Client: The target is a HicA family toxin of a type II toxin-antitoxin system, from the Terrabacteria group. Its sequence is: MTRLEKLVELFLRKPSEVSFQDVVKVLEAFGYKERPSKSGHRVFTKMGEYAITVPTVKGRRVKQAYVRKILERLGLEEWYEKQHNP

The binder is an antibody Fv that starts as: VH: EVQLEQSGAELMKPGASVKISCKATGYTFTSAAMEWIKQRPGHSLEWIGEIQPGDGQTYYNEKVKGKVTFTADASSNTAYMQLSSLTSEDSAVYYCAREGKNGAYWGQGTTLTVSS VL: DIELTQSPATLSVTPGDSVSLSCRASQSVLQAFHWYQQKSHESPRLLIKYVVLSLSGIPSRFSGSGSGTDFTLSINSVETEDFGVYFCQQAYGSHSTFGGGTKLDIK

Structure prediction before any mutation:
Amino acid sequence: MTRLEKLVELFLRKPSEVSFQDVVKVLEAFGYKERPSKSGHRVFTKMGEYAITVPTVKGRRVKQAYVRKILERLGLEEWYEKQHNP
Amino acid sequence: EVQLEQSGAELMKPGASVKISCKATGYTFTSAAMEWIKQRPGHSLEWIGEIQPGDGQTYYNEKVKGKVTFTADASSNTAYMQLSSLTSEDSAVYYCAREGKNGAYWGQGTTLTVSS
Amino acid sequence: DIELTQSPATLSVTPGDSVSLSCRASQSVLQAFHWYQQKSHESPRLLIKYVVLSLSGIPSRFSGSGSGTDFTLSINSVETEDFGVYFCQQAYGSHSTFGGGTKLDIK
Repeated sequence: MTRLEKLVELFLRKPSEVSFQDVVKVLEAFGYKERPSKSGHRVFTKMGEYAITVPTVKGRRVKQAYVRKILERLGLEEWYEKQHNP
Repeated sequence: EVQLEQSGAELMKPGASVKISCKATGYTFTSAAMEWIKQRPGHSLEWIGEIQPGDGQTYYNEKVKGKVTFTADASSNTAYMQLSSLTSEDSAVYYCAREGKNGAYWGQGTTLTVSS
Repeated sequence: DIELTQSPATLSVTPGDSVSLSCRASQSVLQAFHWYQQKSHESPRLLIKYVVLSLSGIPSRFSGSGSGTDFTLSINSVETEDFGVYFCQQAYGSHSTFGGGTKLDIK
């Protein structure tokens, strides 16, 4: 399994939280980039897409609710299945 | 549901300026970037750039620096692209595009013809 | 800029044939890779996003595959409504780029 596949598998287990850096790696692999935000929230944008706001705990952790939103937004369950069951 | 409606076709002379509009309906205008794409007849799609409607931040393809200006009006849910110093190379169909809840949405296109 | 090279430029087929369209990126675009269809006098239509994910309403005969720099759009049993131009897009770099297109024509 690739590093990205392992991260997506981790997200699919629906952990209580994950590291912010792991969220960044997944988002960047799908073309999202963090942009400067005047609100102080961590905001990720991609051409033509809704922005994704990623709330953090102490700047380091991301709670399950937002991991699930990312899974749904990027279609990661179907994406993971197509990597293993083409 | 989600719709992007662009202003009508334009026939312009070299050296003029033109402003193309893209009105969004069916979702919150400020929640996603509005993209602009150029397609000359018989050519591929060319990304021009984007505007973030919420804060007005813009990003341009370096090839169009100085040619194109994006603006947005949140009160009317409308994004604008202005092209200046028009030449025949600017003759193309211009699309606005953005993601919606159920896929990607493209405007119908605005045909710009620049002729002497 | 990340350059996308599509091949072939034109593909002439009979309805019922199965085909593969190729797109190669000048550097890795990871999963930020999409396929569009454009029929004559229409706006582009997103078919496949993130290499493999079909949009709602896209026939199951369309599928995407590939990784990193080499990507393929497959059409199993081409139908008459499938003729048109197909574009690949990368959305990984600082700005997006499109391939030159593959025209799918009736033989």

Where does it sit?

Consultant: Across a helical patch around target A29, F30, L74 and W79, and loops carrying R35 and K46 through Y50. Target residues have no prefix, while H: and L: mark the binder's heavy and light chains, each numbered sequentially. Every structure and change in binding here is predicted rather than measured.

Client: Take Y to F at position H:59, H to G at L:34 and L to F at L:53. H:Y59 has no stable contact, L:H34 grazes K46, and L:L53 rests against G75, E78 and W79. Does this variant hold onto the target as well as before?

Consultant: No, it is predicted to hold on far less well. No reliable pose emerges, so contacts cannot tell us why. The starting design remains the parent sequence, our best so far.

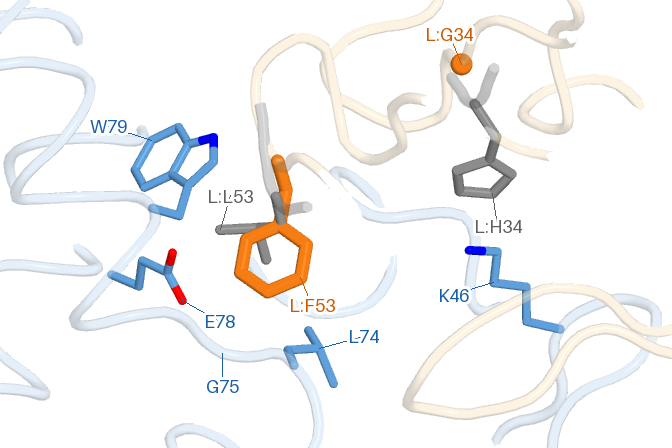
L to F at L:53 and H to G at L:34 near K46, E78 and W79, with old side chains gray, new ones orange and target residues blue. Each close-up shows one of several predicted models, with close polar atoms joined by dashes; the description keeps to bonds found in a majority of the models.

Client: Consider R to H at position H:98 and Y to V at L:50. H:R98 brushes G48, while L:Y50 lies against F30 and L74 and hydrogen-bonds to K46. Would you expect these mutations to destabilise the complex?

Consultant: Yes, severe destabilisation is expected, so the parent sequence stays. The pose is too uncertain to read, though valine plausibly cannot replace the ring's reach and hydrogen bond.

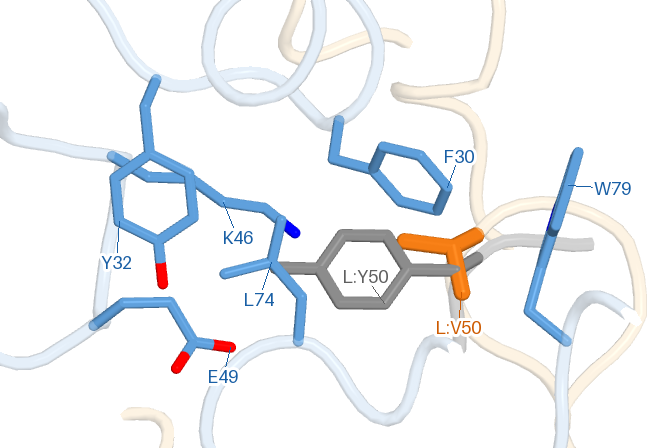
Y to V at L:50 near F30, K46 and L74.

Client: Now Q to A at position L:31 and A to L at L:91. L:Q31 touches L4, F30 and W79, hydrogen-bonds to W79 and pairs backbones with A29. L:A91 skims G31 and K46. Is binding more or less avid?

Consultant: More avid, by prediction, making this the parent sequence. L:A31 keeps the A29 bond and still meets F30 and W79. L:L91 reaches M47 and forms a backbone hydrogen bond with K33. L:A32 also settles against F30, and L:Y50 gains a backbone bond with W79. Trimming one side chain while extending another may improve the fit.

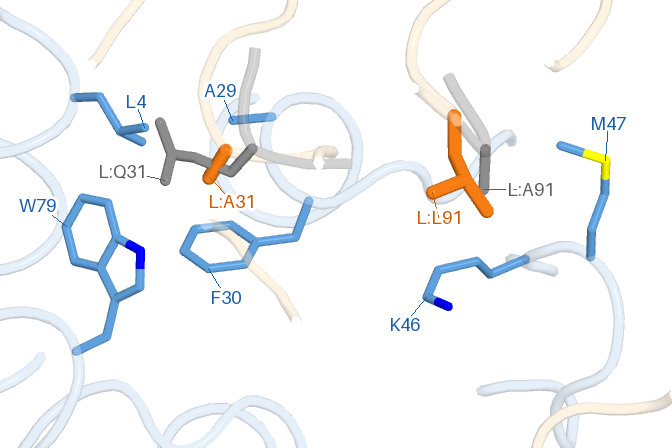
Q to A at L:31 and A to L at L:91 near F30, M47 and W79.

Client: Should R to T at position H:98, G to A at H:100 and S to E at L:54 go into affinity maturation? The old heavy-chain residues graze G48, and L:S54 grazes K82.

Consultant: They are optional; predicted binding is about the same, so the parent sequence stands. H:T98 and L:E54 remain marginal, H:A100 has no stable contact, and H:A32 leaves E49. These side chains probably contribute little.

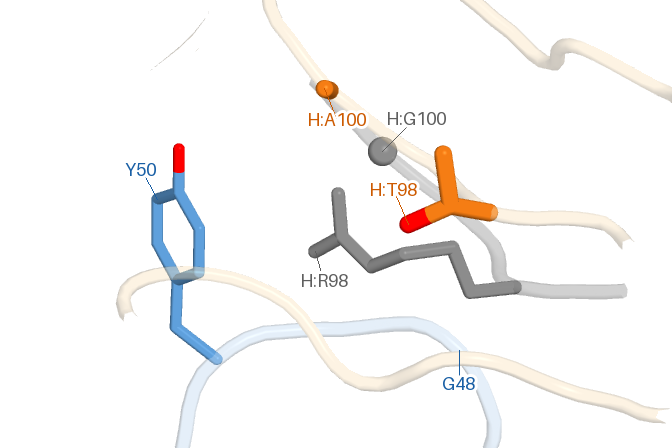
R to T at H:98 and G to A at H:100 near G48 and Y50.

Client: Take E to I at position H:99 and H to F at L:34. H:E99 salt-bridges K46, pairs backbones with G48 and presses against like-charged E49. L:H34 brushes K46. Does the modelled complex tighten or loosen?

Consultant: Neither appreciably, and we keep the parent sequence. H:I99 pairs backbones with E49, L:F34 still brushes K46, and L:L91 now packs against K46. Losing the salt bridge may offset relief from repulsion.

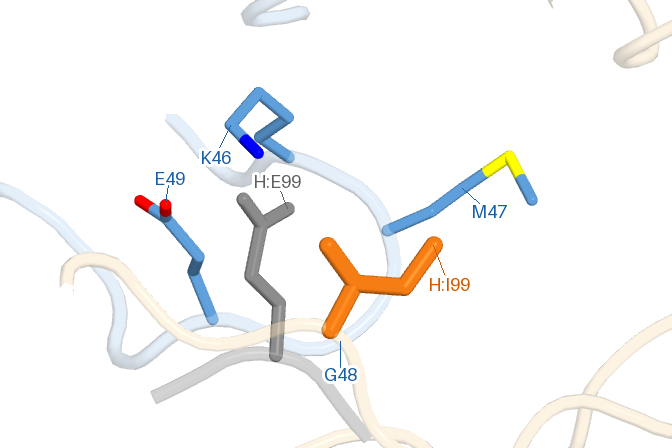
E to I at H:99 near K46, G48 and E49.

Client: Consider Y to L at position L:92 and S to A at L:96. L:Y92 has a backbone hydrogen bond with K33, and L:S96 touches M47. Does the variant hold on as well?

Consultant: Yes, and even better in the prediction, so it becomes the parent sequence. L:L92 keeps the K33 bond, while L:A96 scarcely reaches M47. Elsewhere, H:R98 hydrogen-bonds to target Y50, L:H34 hydrogen-bonds to K46, and L:K49 salt-bridges E49. The benefit looks indirect, perhaps from smaller side chains letting the interface resettle.

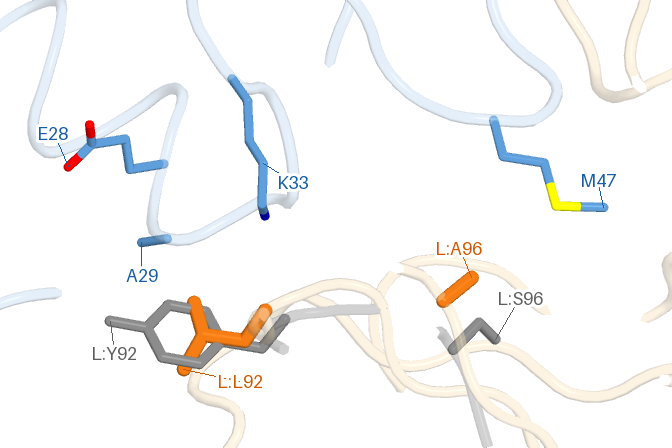
Y to L at L:92 and S to A at L:96 near K33 and M47.

Client: Now A to L at position H:32, Y to L at H:59 and V to W at L:29. H:A32 meets target Y50, H:Y59 meets R35, and L:V29 skims A29. Would you expect destabilisation?

Consultant: Yes, the predicted loss is large, and the parent sequence stays. H:L32 adds E49, H:L59 loses R35, and L:W29 reaches R3, L4 and K25. However, the hydrogen bonds from H:R98, L:H34 and L:L91 disappear. Added bulk may shift the binder off its polar contacts.

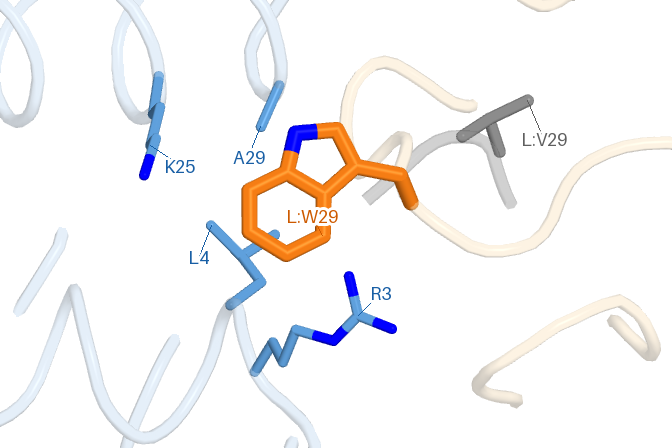
V to W at L:29 near R3, L4 and K25, with the old binder overlaid on the new pose.

Client: Take D to Y at position H:55, A to W at L:31 and Y to I at L:50. H:D55 grazes K38, L:A31 contacts A29, F30 and W79, and L:Y50 contacts F30, K46, L74 and W79. Does it bind more or less avidly?

Consultant: Far less avidly, the prediction suggests, so none is kept. H:Y55 only brushes V43 and T53. L:W31 adds L4 and Q83, but L:I50 retains just F30 and W79, and the links from L:H34 to K46 and L:K49 to E49 break. Extra packing elsewhere probably cannot replace a ring at L:50.

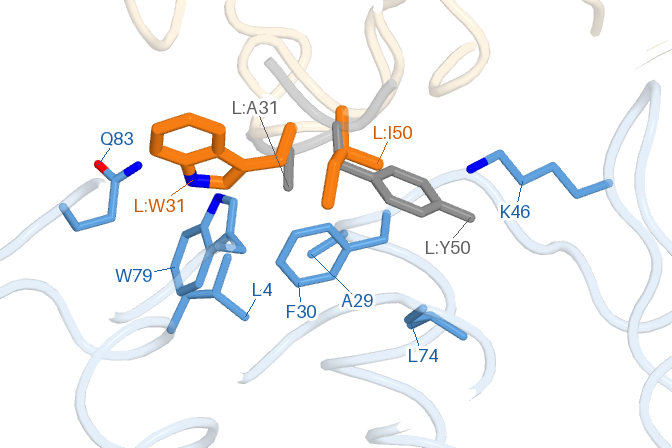
A to W at L:31 and Y to I at L:50 near F30, L74 and W79.

Client: Should L to F at position L:91 and S to G at L:94 enter affinity maturation? L:L91 lies against K46 and M47 with a backbone bond to K33, which L:S94 skims.

Consultant: Optional; computed binding seems unaffected, and the parent sequence stands. L:F91 meets G31 and K46 but gives up K33 and M47, while L:G94 makes only glancing contacts. New salt bridges, H:D55 to R35 and H:E99 to K46, may balance the losses.

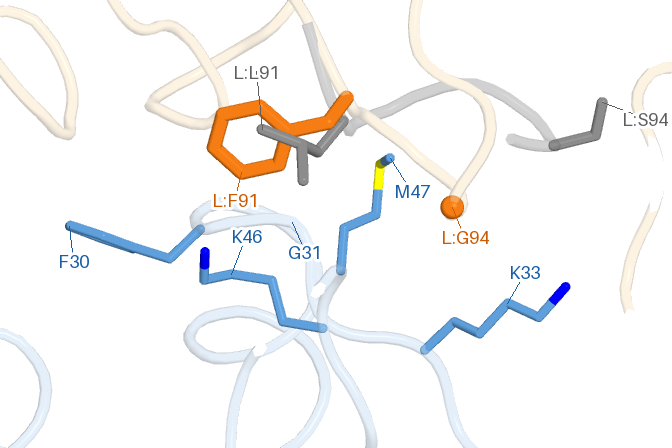
L to F at L:91 and S to G at L:94 near G31, K33 and K46.

Client: Consider Y to W at position L:50, L to I at L:53 and L to D at L:91. L:Y50 contacts F30, K46, L74 and W79; L:L53 contacts G75, E78 and W79; L:L91 contacts K33, K46 and M47. Does the modelled complex tighten or loosen?

Consultant: It tightens in the model, giving a new parent sequence. L:W50 keeps those contacts, adds E49 and R73, and hydrogen-bonds to the F30 backbone. L:I53 retains E78 and W79. L:D91 touches G31, keeps the K33 bond and salt-bridges K46, while H:E50 pairs with R35. A broader ring and complementary charge are plausible reasons, though neither is isolated.

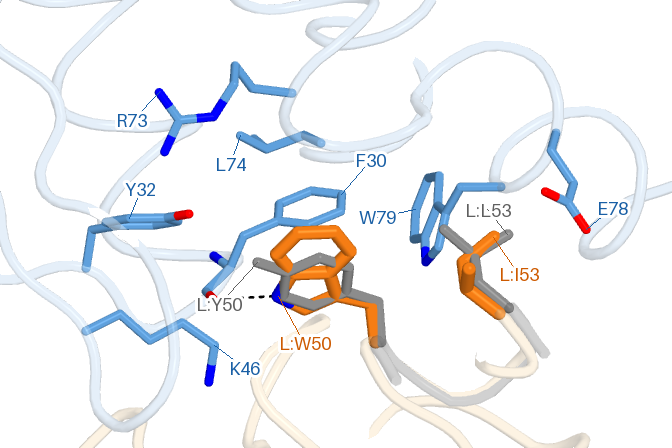
Y to W at L:50 and L to I at L:53 near F30, R73 and W79.

Client: Now E to M at position H:99 and W to Y at L:50. H:E99 rests along G48, E49 and Y50, and L:W50 spans F30, K46, E49, R73, L74 and W79. Does this variant hold on as well?

Consultant: No, its predicted hold is far weaker, so the parent sequence stays. H:M99 keeps G48 and E49, but L:Y50 loses E49, R73, L74 and the F30 hydrogen bond. Since isoleucine seems tolerated at H:99, I suspect the smaller ring.

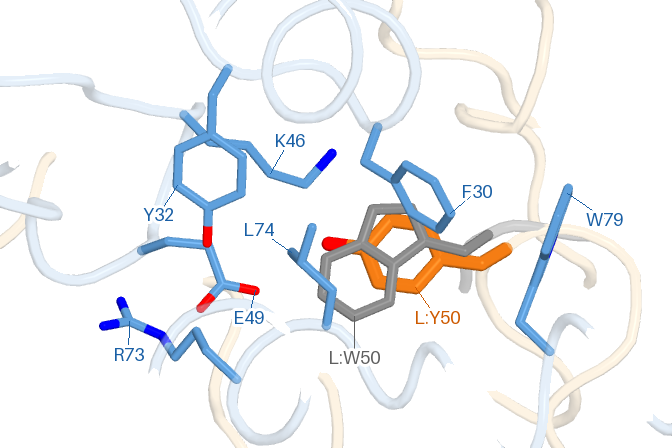
W to Y at L:50 near F30, E49, R73 and L74.

Client: Take D to E at position H:55 and Y to D at H:59. H:D55 touches K38, and H:Y59 touches R35. Would you expect these to destabilise the complex?

Consultant: No, predicted stability is about the same, and we keep the parent sequence. H:E55 grazes R35, H:D59 has no lasting contact, and the H:E50 salt bridge goes. Contacts around R35 therefore seem dispensable.

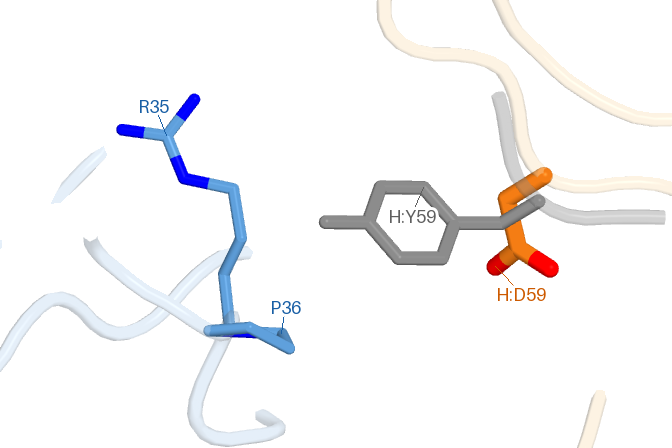
Y to D at H:59 near R35 and P36.

Client: Consider F to S at position H:29 with W to Y at L:50. H:F29 brushes target Y50, while L:W50 bridges the helical patch, K46 and E49. Is binding more or less avid?

Consultant: Much less avid in the prediction, so neither is kept. H:S29 has no stable contact, L:Y50 again lacks E49, R73 and the F30 hydrogen bond, and L:D91 leaves G31. The same loss with a different companion mutation strengthens the case for tryptophan.

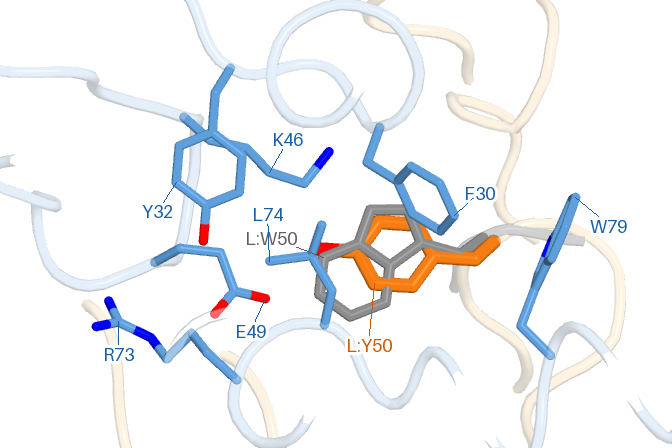
W to Y at L:50 near F30, K46, E49 and R73.

Client: Should E to M at position H:35 and L to V at L:30 go into affinity maturation? H:E35 sits against M47, and L:L30 against A29.

Consultant: No; they undermine predicted binding, and the parent sequence stands. Both contacts persist and L:V30 adds L4, but H:I37 and H:W106 lose M47, and H:E50 loses R35. Disturbed packing around M47 may contribute, though the contacts give no clear explanation.

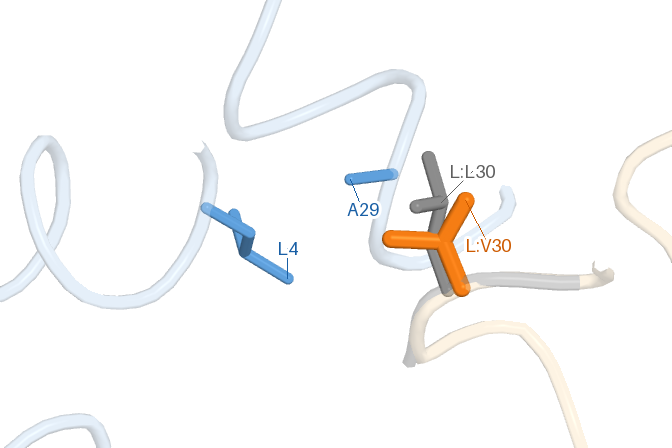
L to V at L:30 near L4 and A29.

Client: Take E to K at position H:99, D to I at L:91 and L to Y at L:92. H:E99 lies along G48 through Y50. L:D91 touches G31 and salt-bridges K46, and both light-chain residues make backbone bonds with K33. Does the modelled complex tighten or loosen?

Consultant: It loosens greatly in the model, so the parent sequence stays. H:K99 salt-bridges E49, L:Y92 adds E28, and the K33 bonds survive, but L:I91 merely packs against G31 and K46. Losing the K46 charge pair or restoring bulk at L:92 may outweigh the gains.

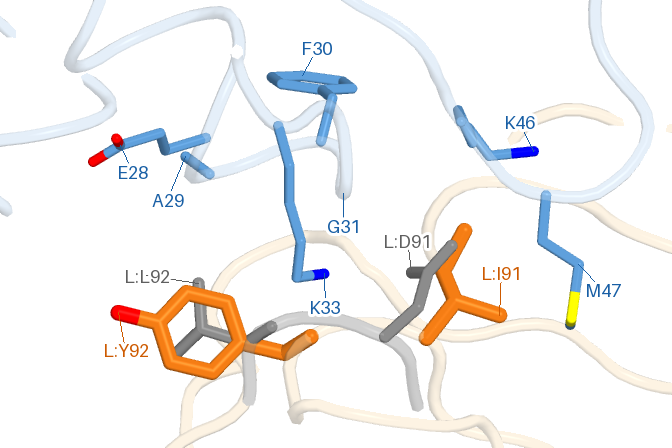
D to I at L:91 and L to Y at L:92 near E28, K33 and K46.

Client: Which design is best overall?

Consultant: The one carrying L:A31, L:W50, L:I53, L:D91, L:L92 and L:A96, with the heavy chain unchanged. It is predicted to bind far better than the start, with a confidently modelled interface. Its sequence is: VH: EVQLEQSGAELMKPGASVKISCKATGYTFTSAAMEWIKQRPGHSLEWIGEIQPGDGQTYYNEKVKGKVTFTADASSNTAYMQLSSLTSEDSAVYYCAREGKNGAYWGQGTTLTVSS VL: DIELTQSPATLSVTPGDSVSLSCRASQSVLAAFHWYQQKSHESPRLLIKWVVISLSGIPSRFSGSGSGTDFTLSINSVETEDFGVYFCQQDLGSHATFGGGTKLDIK

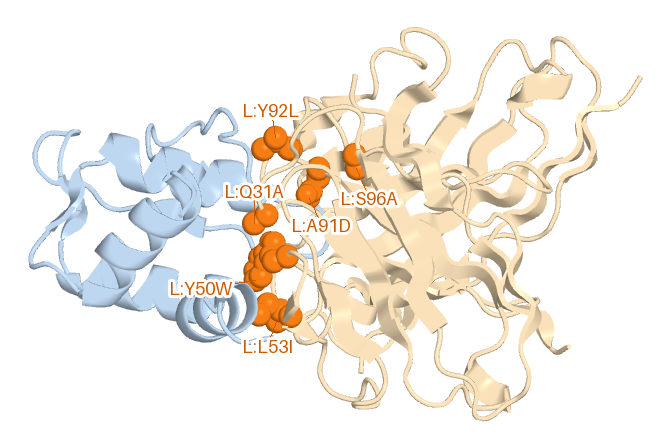
The whole final complex, with the target pale blue, the binder pale orange and side chains that differ from the start as orange spheres.

Client: What does this target want from a binder?

Consultant: The mutations come in groups, so individual preferences are inferred. The predictions most clearly favor tryptophan at L:50, bridging F30, R73 and L74 to K46 and E49. Around it, they favor a small L:A31 and aliphatic L:V52 and L:I53 against W79. They also favor polar partners for the loop: L:D91 and L:H34 for K46, and L:K49 for E49.

Backbone hydrogen bonds tie L:31 and L:32 to A29, and L:91 through L:93 to K33, with leucine at L:92 and alanine at L:96 preferred together. On the heavy chain, H:E35, H:I37 and H:W106 surround M47 and H:E99 lines G48 through Y50, while the R35 edge looks more forgiving.

The predictions argue against shrinking L:50, against combinations that put tryptophan at L:29 or L:31, and against trading the K46 salt bridge at L:91 for new contacts elsewhere.